The target is an Activator of Hsp90 ATPase 1 family protein from Galbibacter, possibly a single domain of it, and the starting design is a minibinder of 69 residues.

Target sequence: MSDNSVRLHRILTTSVEKVFRAFSDNDAYSSWISPYGHICTIDSREFKEKGSYKMAFKNFTTGNGHSFGGEFLEITKNKSITYTDRFDDPNLPGEILTTVEFKEVMCGMELTIHQTNIPEAIPAELCYLGWQECLDKLKRLVEPEITDM

Starting design: SRVFSTKDLDDYSISDLAWAAYFFEHNPGLALRYWRLKTGSDDRERFYRELSEYLREVREVLAAKKAAQ

The predicted pose of the binder on its target:
């Protein structure tokens, strides 16, 4: 078991409820969770404790993709989410653990992401780069206040 | 290549090597950004050569470790 881990945080100028909904709403989640240049598709995603998910990223340039899945271990509405990431391939054992925390602050909310059990051969810096891309897309999704007339 | 690994490939577990091969193969954009940060270079032809060689080496070590089980 690897002890490789990353921790990131962002202050977003929006409500905890809106940011949490960006994780709980499957359409919203698939719009921001992939790295740049990749489309996310969801085969299934049951956003509840003990629920499972299966998703894929598809490279828009080449059309090639890869799939992954996992399980939700803990969900506390508007406060925290803990989930696993693994493959259905027995030759790729192990589970990456991700904990997301949502906290109200003066100017909006603080999002914290802590990811552990990352395989040692994957550099932490690469994981940070991937999260930075996803969080940039998340920011653009949740911070605008677009009203209908 | 030493850019994509901080230690001898023989020192990684079978699981770590399998994950590394999978991750770098499916995330070349992130791999390129990481490589640029480490090398300071924009030579994309060199990047692809080095990534291909790294993946080949990882797979060779992985196969050897599996054969030794």

All structures here are predictions, and every verdict on binding comes from scoring their interfaces, not from measurement.

The binder meets the target with two helices and an N-terminal loop. From that loop, Lys7 and Tyr12 reach target Glu120 and its surroundings. The first helix lays Trp19, Tyr22, Phe23 and Phe24 across a largely nonpolar surface formed by target Phe87, Leu92, Pro119, Ile122, Pro123 and Leu126. The second helix lies against a target helix, with Leu30, Tyr34 and Leu37 making close contacts and Arg33 and Lys38 pairing with target Glu133 and Glu125. In each round, a script edits the best design so far.

## Round 1: Y34L

Tyr34, in the binder's second helix, rests against target Pro123, Glu125 and Leu126. With Y34L the design is predicted to bind worse, and the model cannot place it reliably. Leucine keeps the hydrophobic character, but it probably lacks the reach and broad face needed to span this patch.

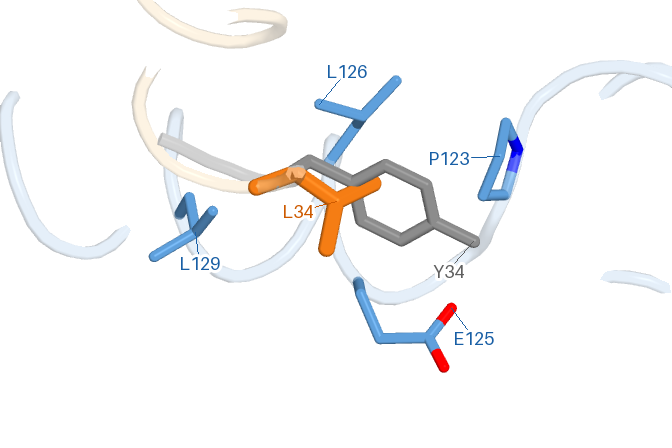
Y34L beside target Pro123, Glu125, Leu126 and Leu129, with the old side chain gray, the new one orange and target residues blue. These views use one predicted model apiece and draw its polar contacts as dashes; only those that persist from model to model count as bonds in the text.

## Round 2: D16L

Asp16, in the first helix, hydrogen-bonds to the backbone of target Glu120 while sitting close to that residue's negative charge. D16L is expected to hurt binding. The docking becomes uncertain, so the leucine's contacts cannot be read. It removes the charge repulsion but cannot hydrogen-bond through its side chain, which may be the greater loss.

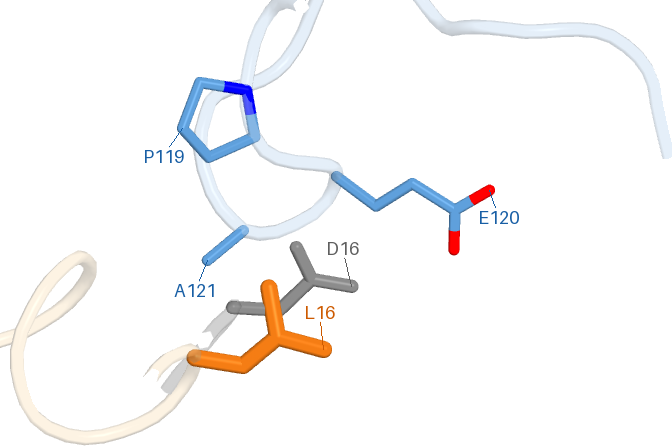
D16L with target Pro119, Glu120 and Ala121.

## Round 3: Y12H+L37I

Tyr12, in the N-terminal loop, lies against target Glu120 and Ala121, and Leu37, in the second helix, touches target Leu129. The pair Y12H+L37I is inferior by the score. Both new residues keep the old partners and binder Trp19 gains target Ile96, but binder Lys7 loses its salt bridge to Glu120. A smaller ring may support the loop less well, though the isoleucine could also be responsible.

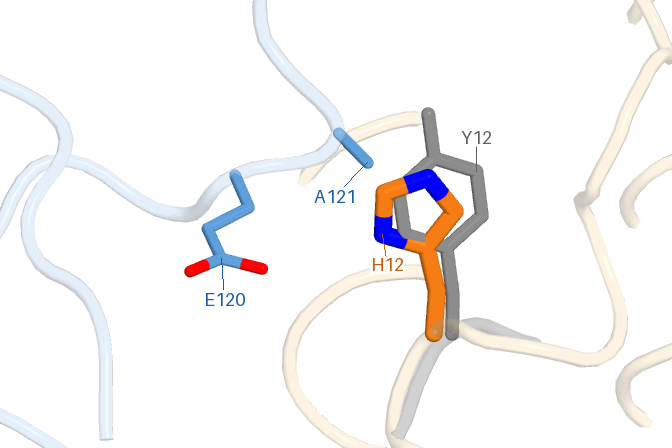
Y12H next to target Glu120 and Ala121.

## Round 4: F23L

Phe23, in the first helix, sits on target Ile122 and Leu126. The F23L design is predicted to bind worse and has no dependable placement. Leucine is chemically compatible with these aliphatic partners, so the likely problem is shape: it fills less space than the ring.

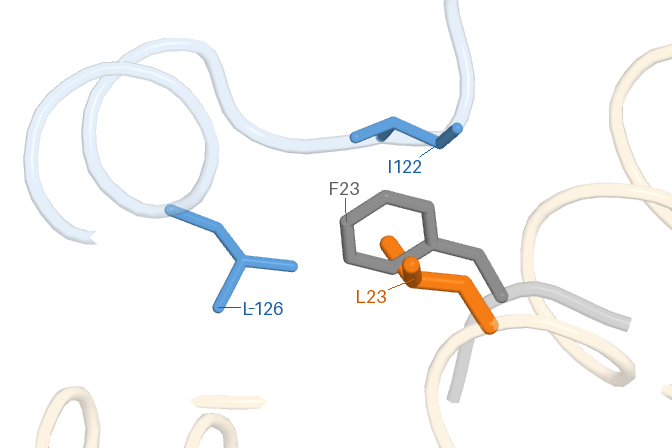
F23L with target Ile122 and Leu126.

## Round 5: D16I+F23W

These edits replace the aspartate bonded to the backbone of target Glu120 and the phenylalanine over target Ile122 and Leu126. Together they are expected to hurt binding badly, and the complex becomes uncertain. Isoleucine, like leucine, cannot supply the hydrogen bond, and tryptophan may be too large for its space. Their effects cannot be separated.

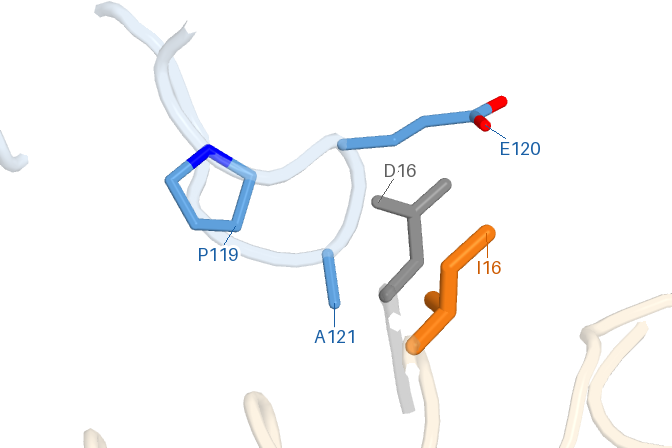
D16I near target Pro119, Glu120 and Ala121.

## Round 6: F4N+L30F

Phe4, in the N-terminal loop, only grazes target Ala121 and Pro123, while Leu30, in the second helix, nestles against target Leu126, Leu129 and Gly130. By the score, F4N+L30F is far inferior. No trustworthy binding arrangement emerges. A ring could crowd the close approach to Gly130, but losing Phe4 might also unsettle the binder's own fold.

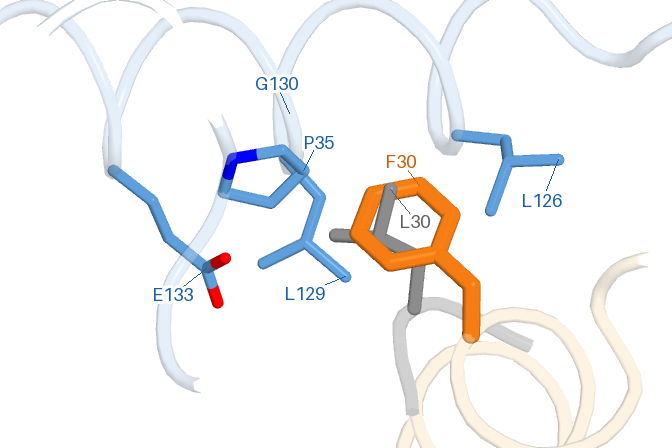
L30F among target Pro35, Leu126, Leu129, Gly130 and Glu133.

## Round 7: L30D

Here the binder leucine facing target Leu126, Leu129 and Gly130 is changed alone, to aspartate. Predicted binding is much worse, with no reliable docking. Burying a carboxylate against nonpolar groups is costly, and nearby target Glu133 probably adds repulsion.

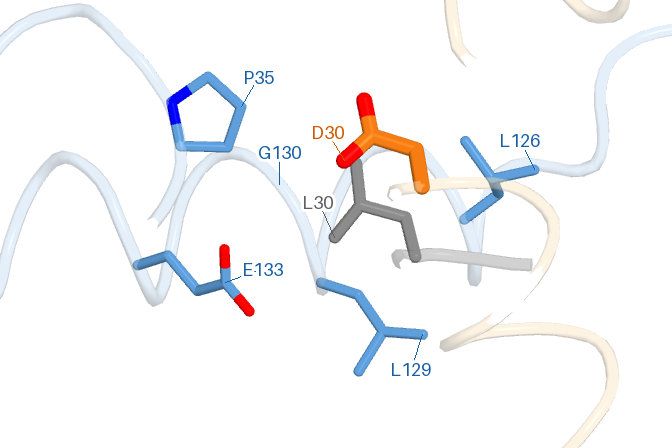
L30D among target Pro35, Leu126, Leu129, Gly130 and Glu133.

## Round 8: L30F+L37A

Both edits replace second-helix leucines that touch target Leu129, with Leu30 also meeting Leu126 and Gly130. The combination is expected to hurt, and the binder's position is again unclear. Alanine probably falls short of Leu129, and phenylalanine may fit poorly, but neither is tested alone.

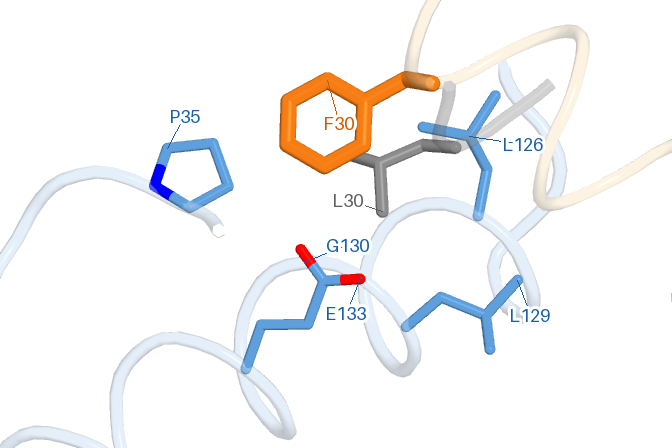
L30F with target Pro35, Leu126, Leu129, Gly130 and Glu133.

## Round 9: R33Y

Arg33, in the second helix, runs along target Leu129 and forms a salt bridge with target Glu133. With tyrosine there, the design is predicted to bind worse. The ring still touches Leu129 but loses Glu133 altogether. Arginine seems to suit this spot because its hydrocarbon stem covers the leucine while its charged tip reaches the glutamate.

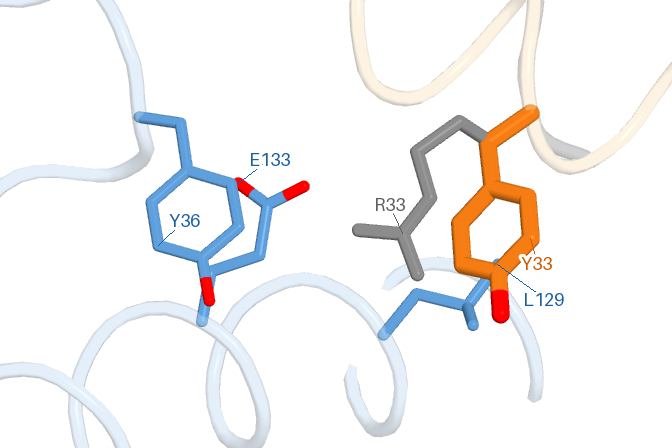
R33Y beside target Tyr36, Leu129 and Glu133.

## Round 10: F24M+K38R

Phe24, in the first helix, contacts target Pro123 and Leu126, and Lys38, in the second, pairs with target Glu125. F24M+K38R scores about the same and is not carried forward. Methionine keeps only Leu126, and arginine finds no lasting partner. Meanwhile, binder Trp19 gains target Ile96 and binder Leu30 gains target Glu133. These gains may offset the losses, or the lost contacts may matter little.

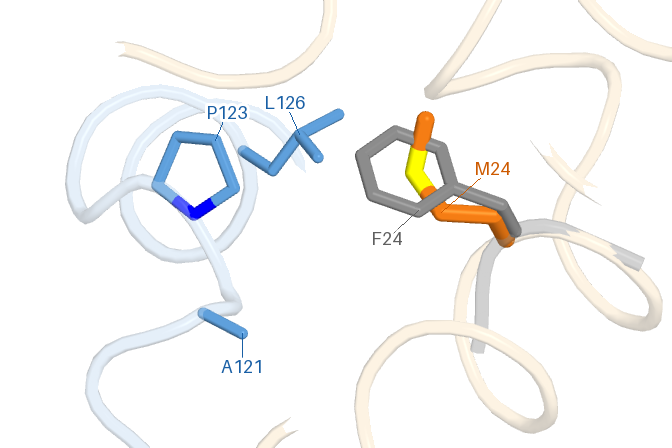
F24M with target Ala121, Pro123 and Leu126.

## Round 11: F24M+L37T

Methionine again replaces the ring on target Pro123 and Leu126, now with threonine replacing the leucine on target Leu129. This design is inferior by the score. Met24 keeps Leu126, but Thr37 makes no steady contact. Binder Ser15, Ala18 and Trp19 gain contacts with target Pro93, Phe87 and Arg86, respectively, while Lys7 and Asp16 lose their bonds to target Glu120. Comparison with round 10 casts suspicion on the short, polar threonine, although residue 38 also differs.

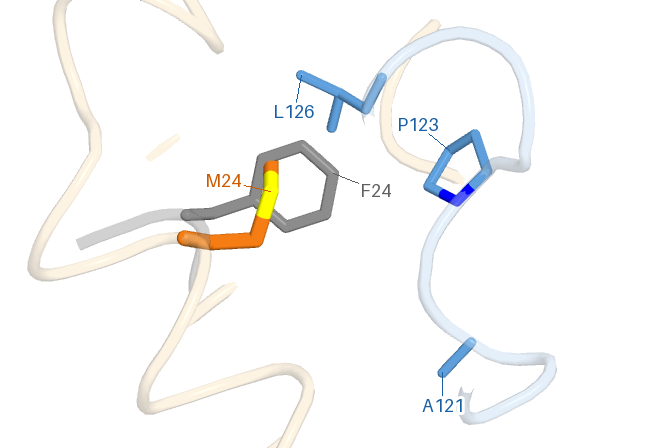
F24M near target Ala121, Pro123 and Leu126.

## Round 12: D16Q

Glutamine replaces the first-helix aspartate that bonds to the backbone of target Glu120 and sits near its charge. The design is predicted to bind far better, and D16Q is carried forward. Gln16 hydrogen-bonds to the backbones of both Glu120 and Ala121 and lies against target Pro119 and Glu120. The longer, neutral amide probably relieves the repulsion while extending the hydrogen bonding. Leucine also removed the charge in round 2, so neutrality alone is evidently not enough.

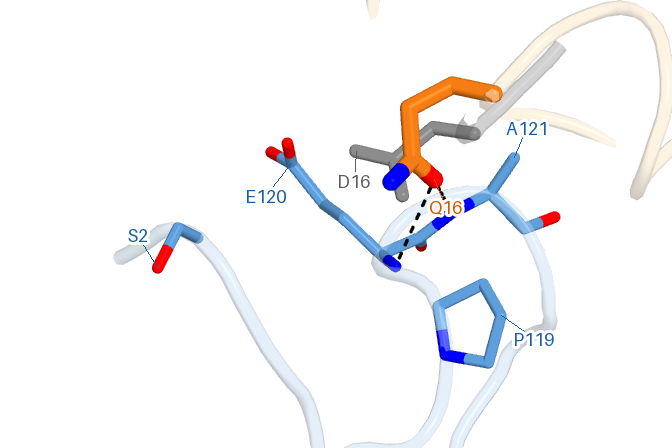
D16Q with target Ser2, Pro119, Glu120 and Ala121.

## Round 13: Q16K

Lysine takes the place of Gln16, which touches target Pro119 and bonds to the backbones of target Glu120 and Ala121. Q16K is expected to hurt greatly. Lys16 forms a salt bridge with Glu120, and binder Trp19 gains contact with target Ile122, but the backbone bonds at position 16 vanish. Binder Lys7 also loses Glu120, and Tyr12 loses Glu120 and Ala121. The new lysine appears to compete for a glutamate that already had a partner, displacing the binder's loop.

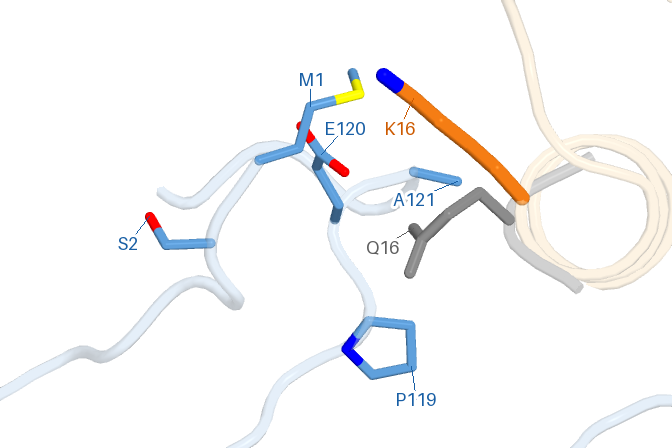
Q16K with target Met1, Ser2, Pro119, Glu120 and Ala121.

## Round 14: A18N

Ala18, in the first helix, touches Asn91 in a target loop. A18N leaves predicted binding essentially unchanged and is not kept. The asparagine retains the contact and adds a hydrogen bond to the Asn91 backbone. That bond may simply replace ones both groups would otherwise make with water.

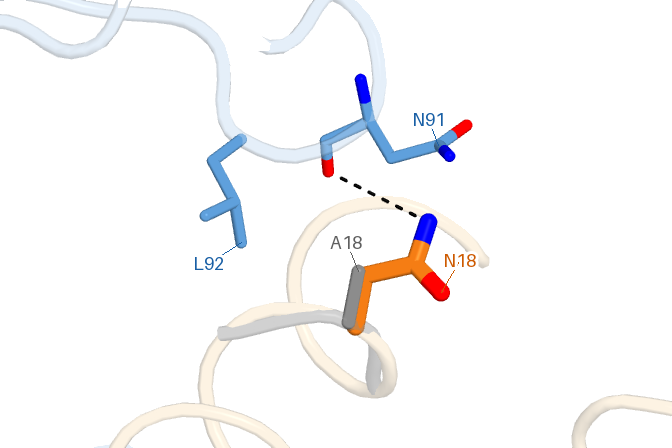
A18N beside target Asn91 and Leu92.

## Round 15: F24W+H26Y

Phe24 covers target Pro123 and Leu126, and His26, at the end of the first helix, leans on target His66. Enlarging both rings gives a design that is far inferior by the score and cannot be placed with confidence. Crowding at either site is plausible, but there are no reliable contacts to confirm it.

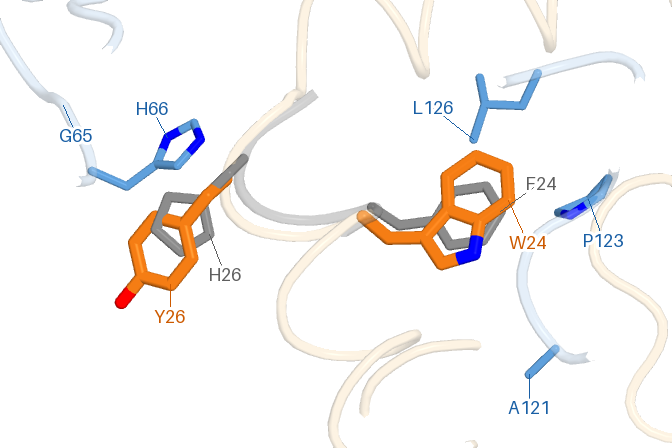
F24W+H26Y with target Gly65, His66, Ala121, Pro123 and Leu126.

## Round 16: F24Y+L30F

In the best design so far, Phe24 meets target Pro123 and Leu126, and Leu30 meets target Pro35, Leu126, Leu129 and Gly130. F24Y+L30F is predicted to bind much worse. Tyr24 loses Pro123, and Phe30 trades Leu126 for Glu133. Binder Ser15, Ala18 and Trp19 gain contacts with target Pro93, Leu92 and Ile96, but Gln16 loses its backbone bonds to target Glu120 and Ala121. The added bulk seems to shift the binder, though neither edit can be singled out.

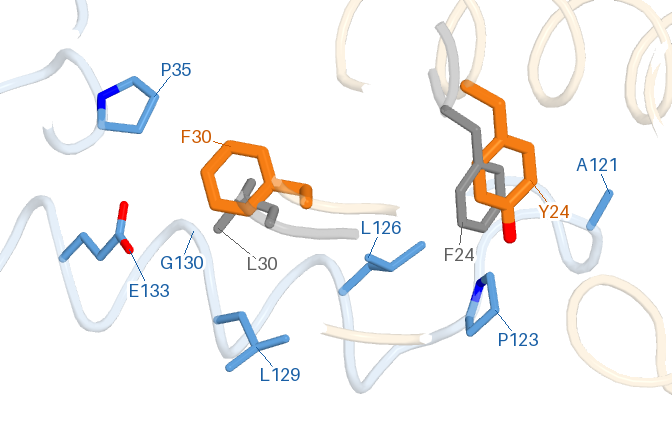
F24Y+L30F with target Pro35, Ala121, Pro123, Leu126, Leu129, Gly130 and Glu133.

## Round 17: Y22F+N27F

Tyr22, in the first helix, contacts target His66, Phe87 and Leu92, while Asn27, in the loop between the helices, just brushes target Pro35. Y22F+N27F is superior by the score, and both edits are carried forward. Phe22 keeps the same partners, Phe27 settles against target Pro35, His38, Phe57 and His66, and binder Leu30 gains target Glu133. Filling this ring-lined patch is an attractive explanation, but removing the tyrosine hydroxyl may also contribute.

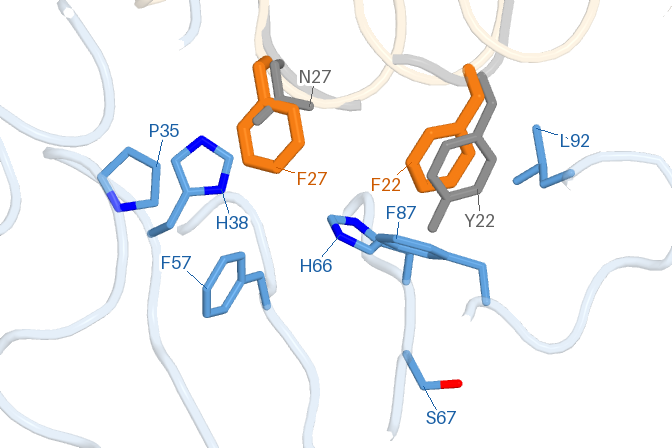
Y22F+N27F with target Pro35, His38, Phe57, His66, Ser67, Phe87 and Leu92.

## Round 18: Y12K

Lysine replaces the loop tyrosine that lies against target Glu120 and Ala121. The edit is expected to hurt. Despite the nearby negative charge, Lys12 holds no lasting contact. Binder Lys7 loses its salt bridge, Gln16 loses its close packing against Glu120, and Phe24 loses target Pro123, while His26 gains target Gly65. As round 3 also suggests, the tyrosine may help hold the loop in position.

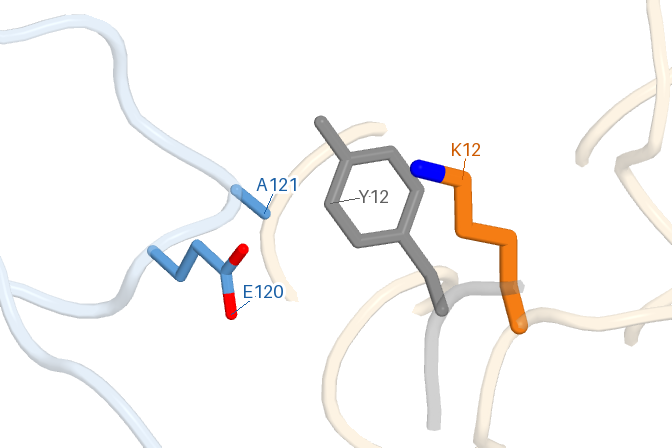
Y12K next to target Glu120 and Ala121.

## The resulting design and what the target favors

The best design overall carries D16Q+Y22F+N27F. It is predicted to bind far better than the start, with a confidently modelled interface.

Final design: SRVFSTKDLDDYSISQLAWAAFFFEHFPGLALRYWRLKTGSDDRERFYRELSEYLREVREVLAAKKAAQ

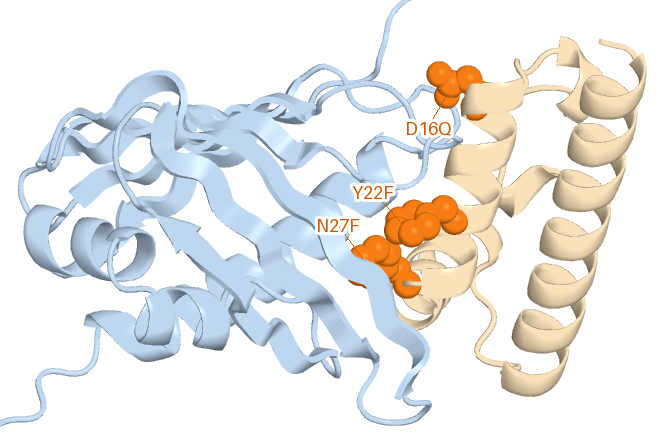
The whole final complex, with the target pale blue, the binder pale orange and the side chains that differ from the start as orange spheres.

The predictions favor a neutral amide at binder position 16, long enough to bond to the backbones of target Glu120 and Ala121. This is the only gain traced to a single edit, and acidic, basic and aliphatic alternatives all fare worse. Nearby, they favor Tyr12 and an intact salt bridge from Lys7 to Glu120. Extra lysines at 12 or 16 disrupt that arrangement.

Across the nonpolar center, the favored design uses aromatic residues: Trp19, which is never varied, Phe22 over target Phe87 and Leu92, Phe23 over Ile122 and Leu126, and Phe27 in the patch of Pro35, His38, Phe57 and His66. The evidence for Phe22 and Phe27 applies to them as a pair. Position 24 holds phenylalanine and may tolerate methionine, while larger rings appear only in poorly scoring combinations.

Along the target helix, the predictions favor leucines at binder positions 30 and 37, tyrosine at 34, and an arginine at 33 that reaches target Glu133. The Lys38 salt bridge looks less critical. They argue against an acid at 30, against shrinking the rings at 23 or 34 to leucine and, less firmly because it never came alone, against phenylalanine at 30. An added salt bridge or hydrogen bond is no guarantee of better predicted binding, especially when it displaces contacts the binder already makes.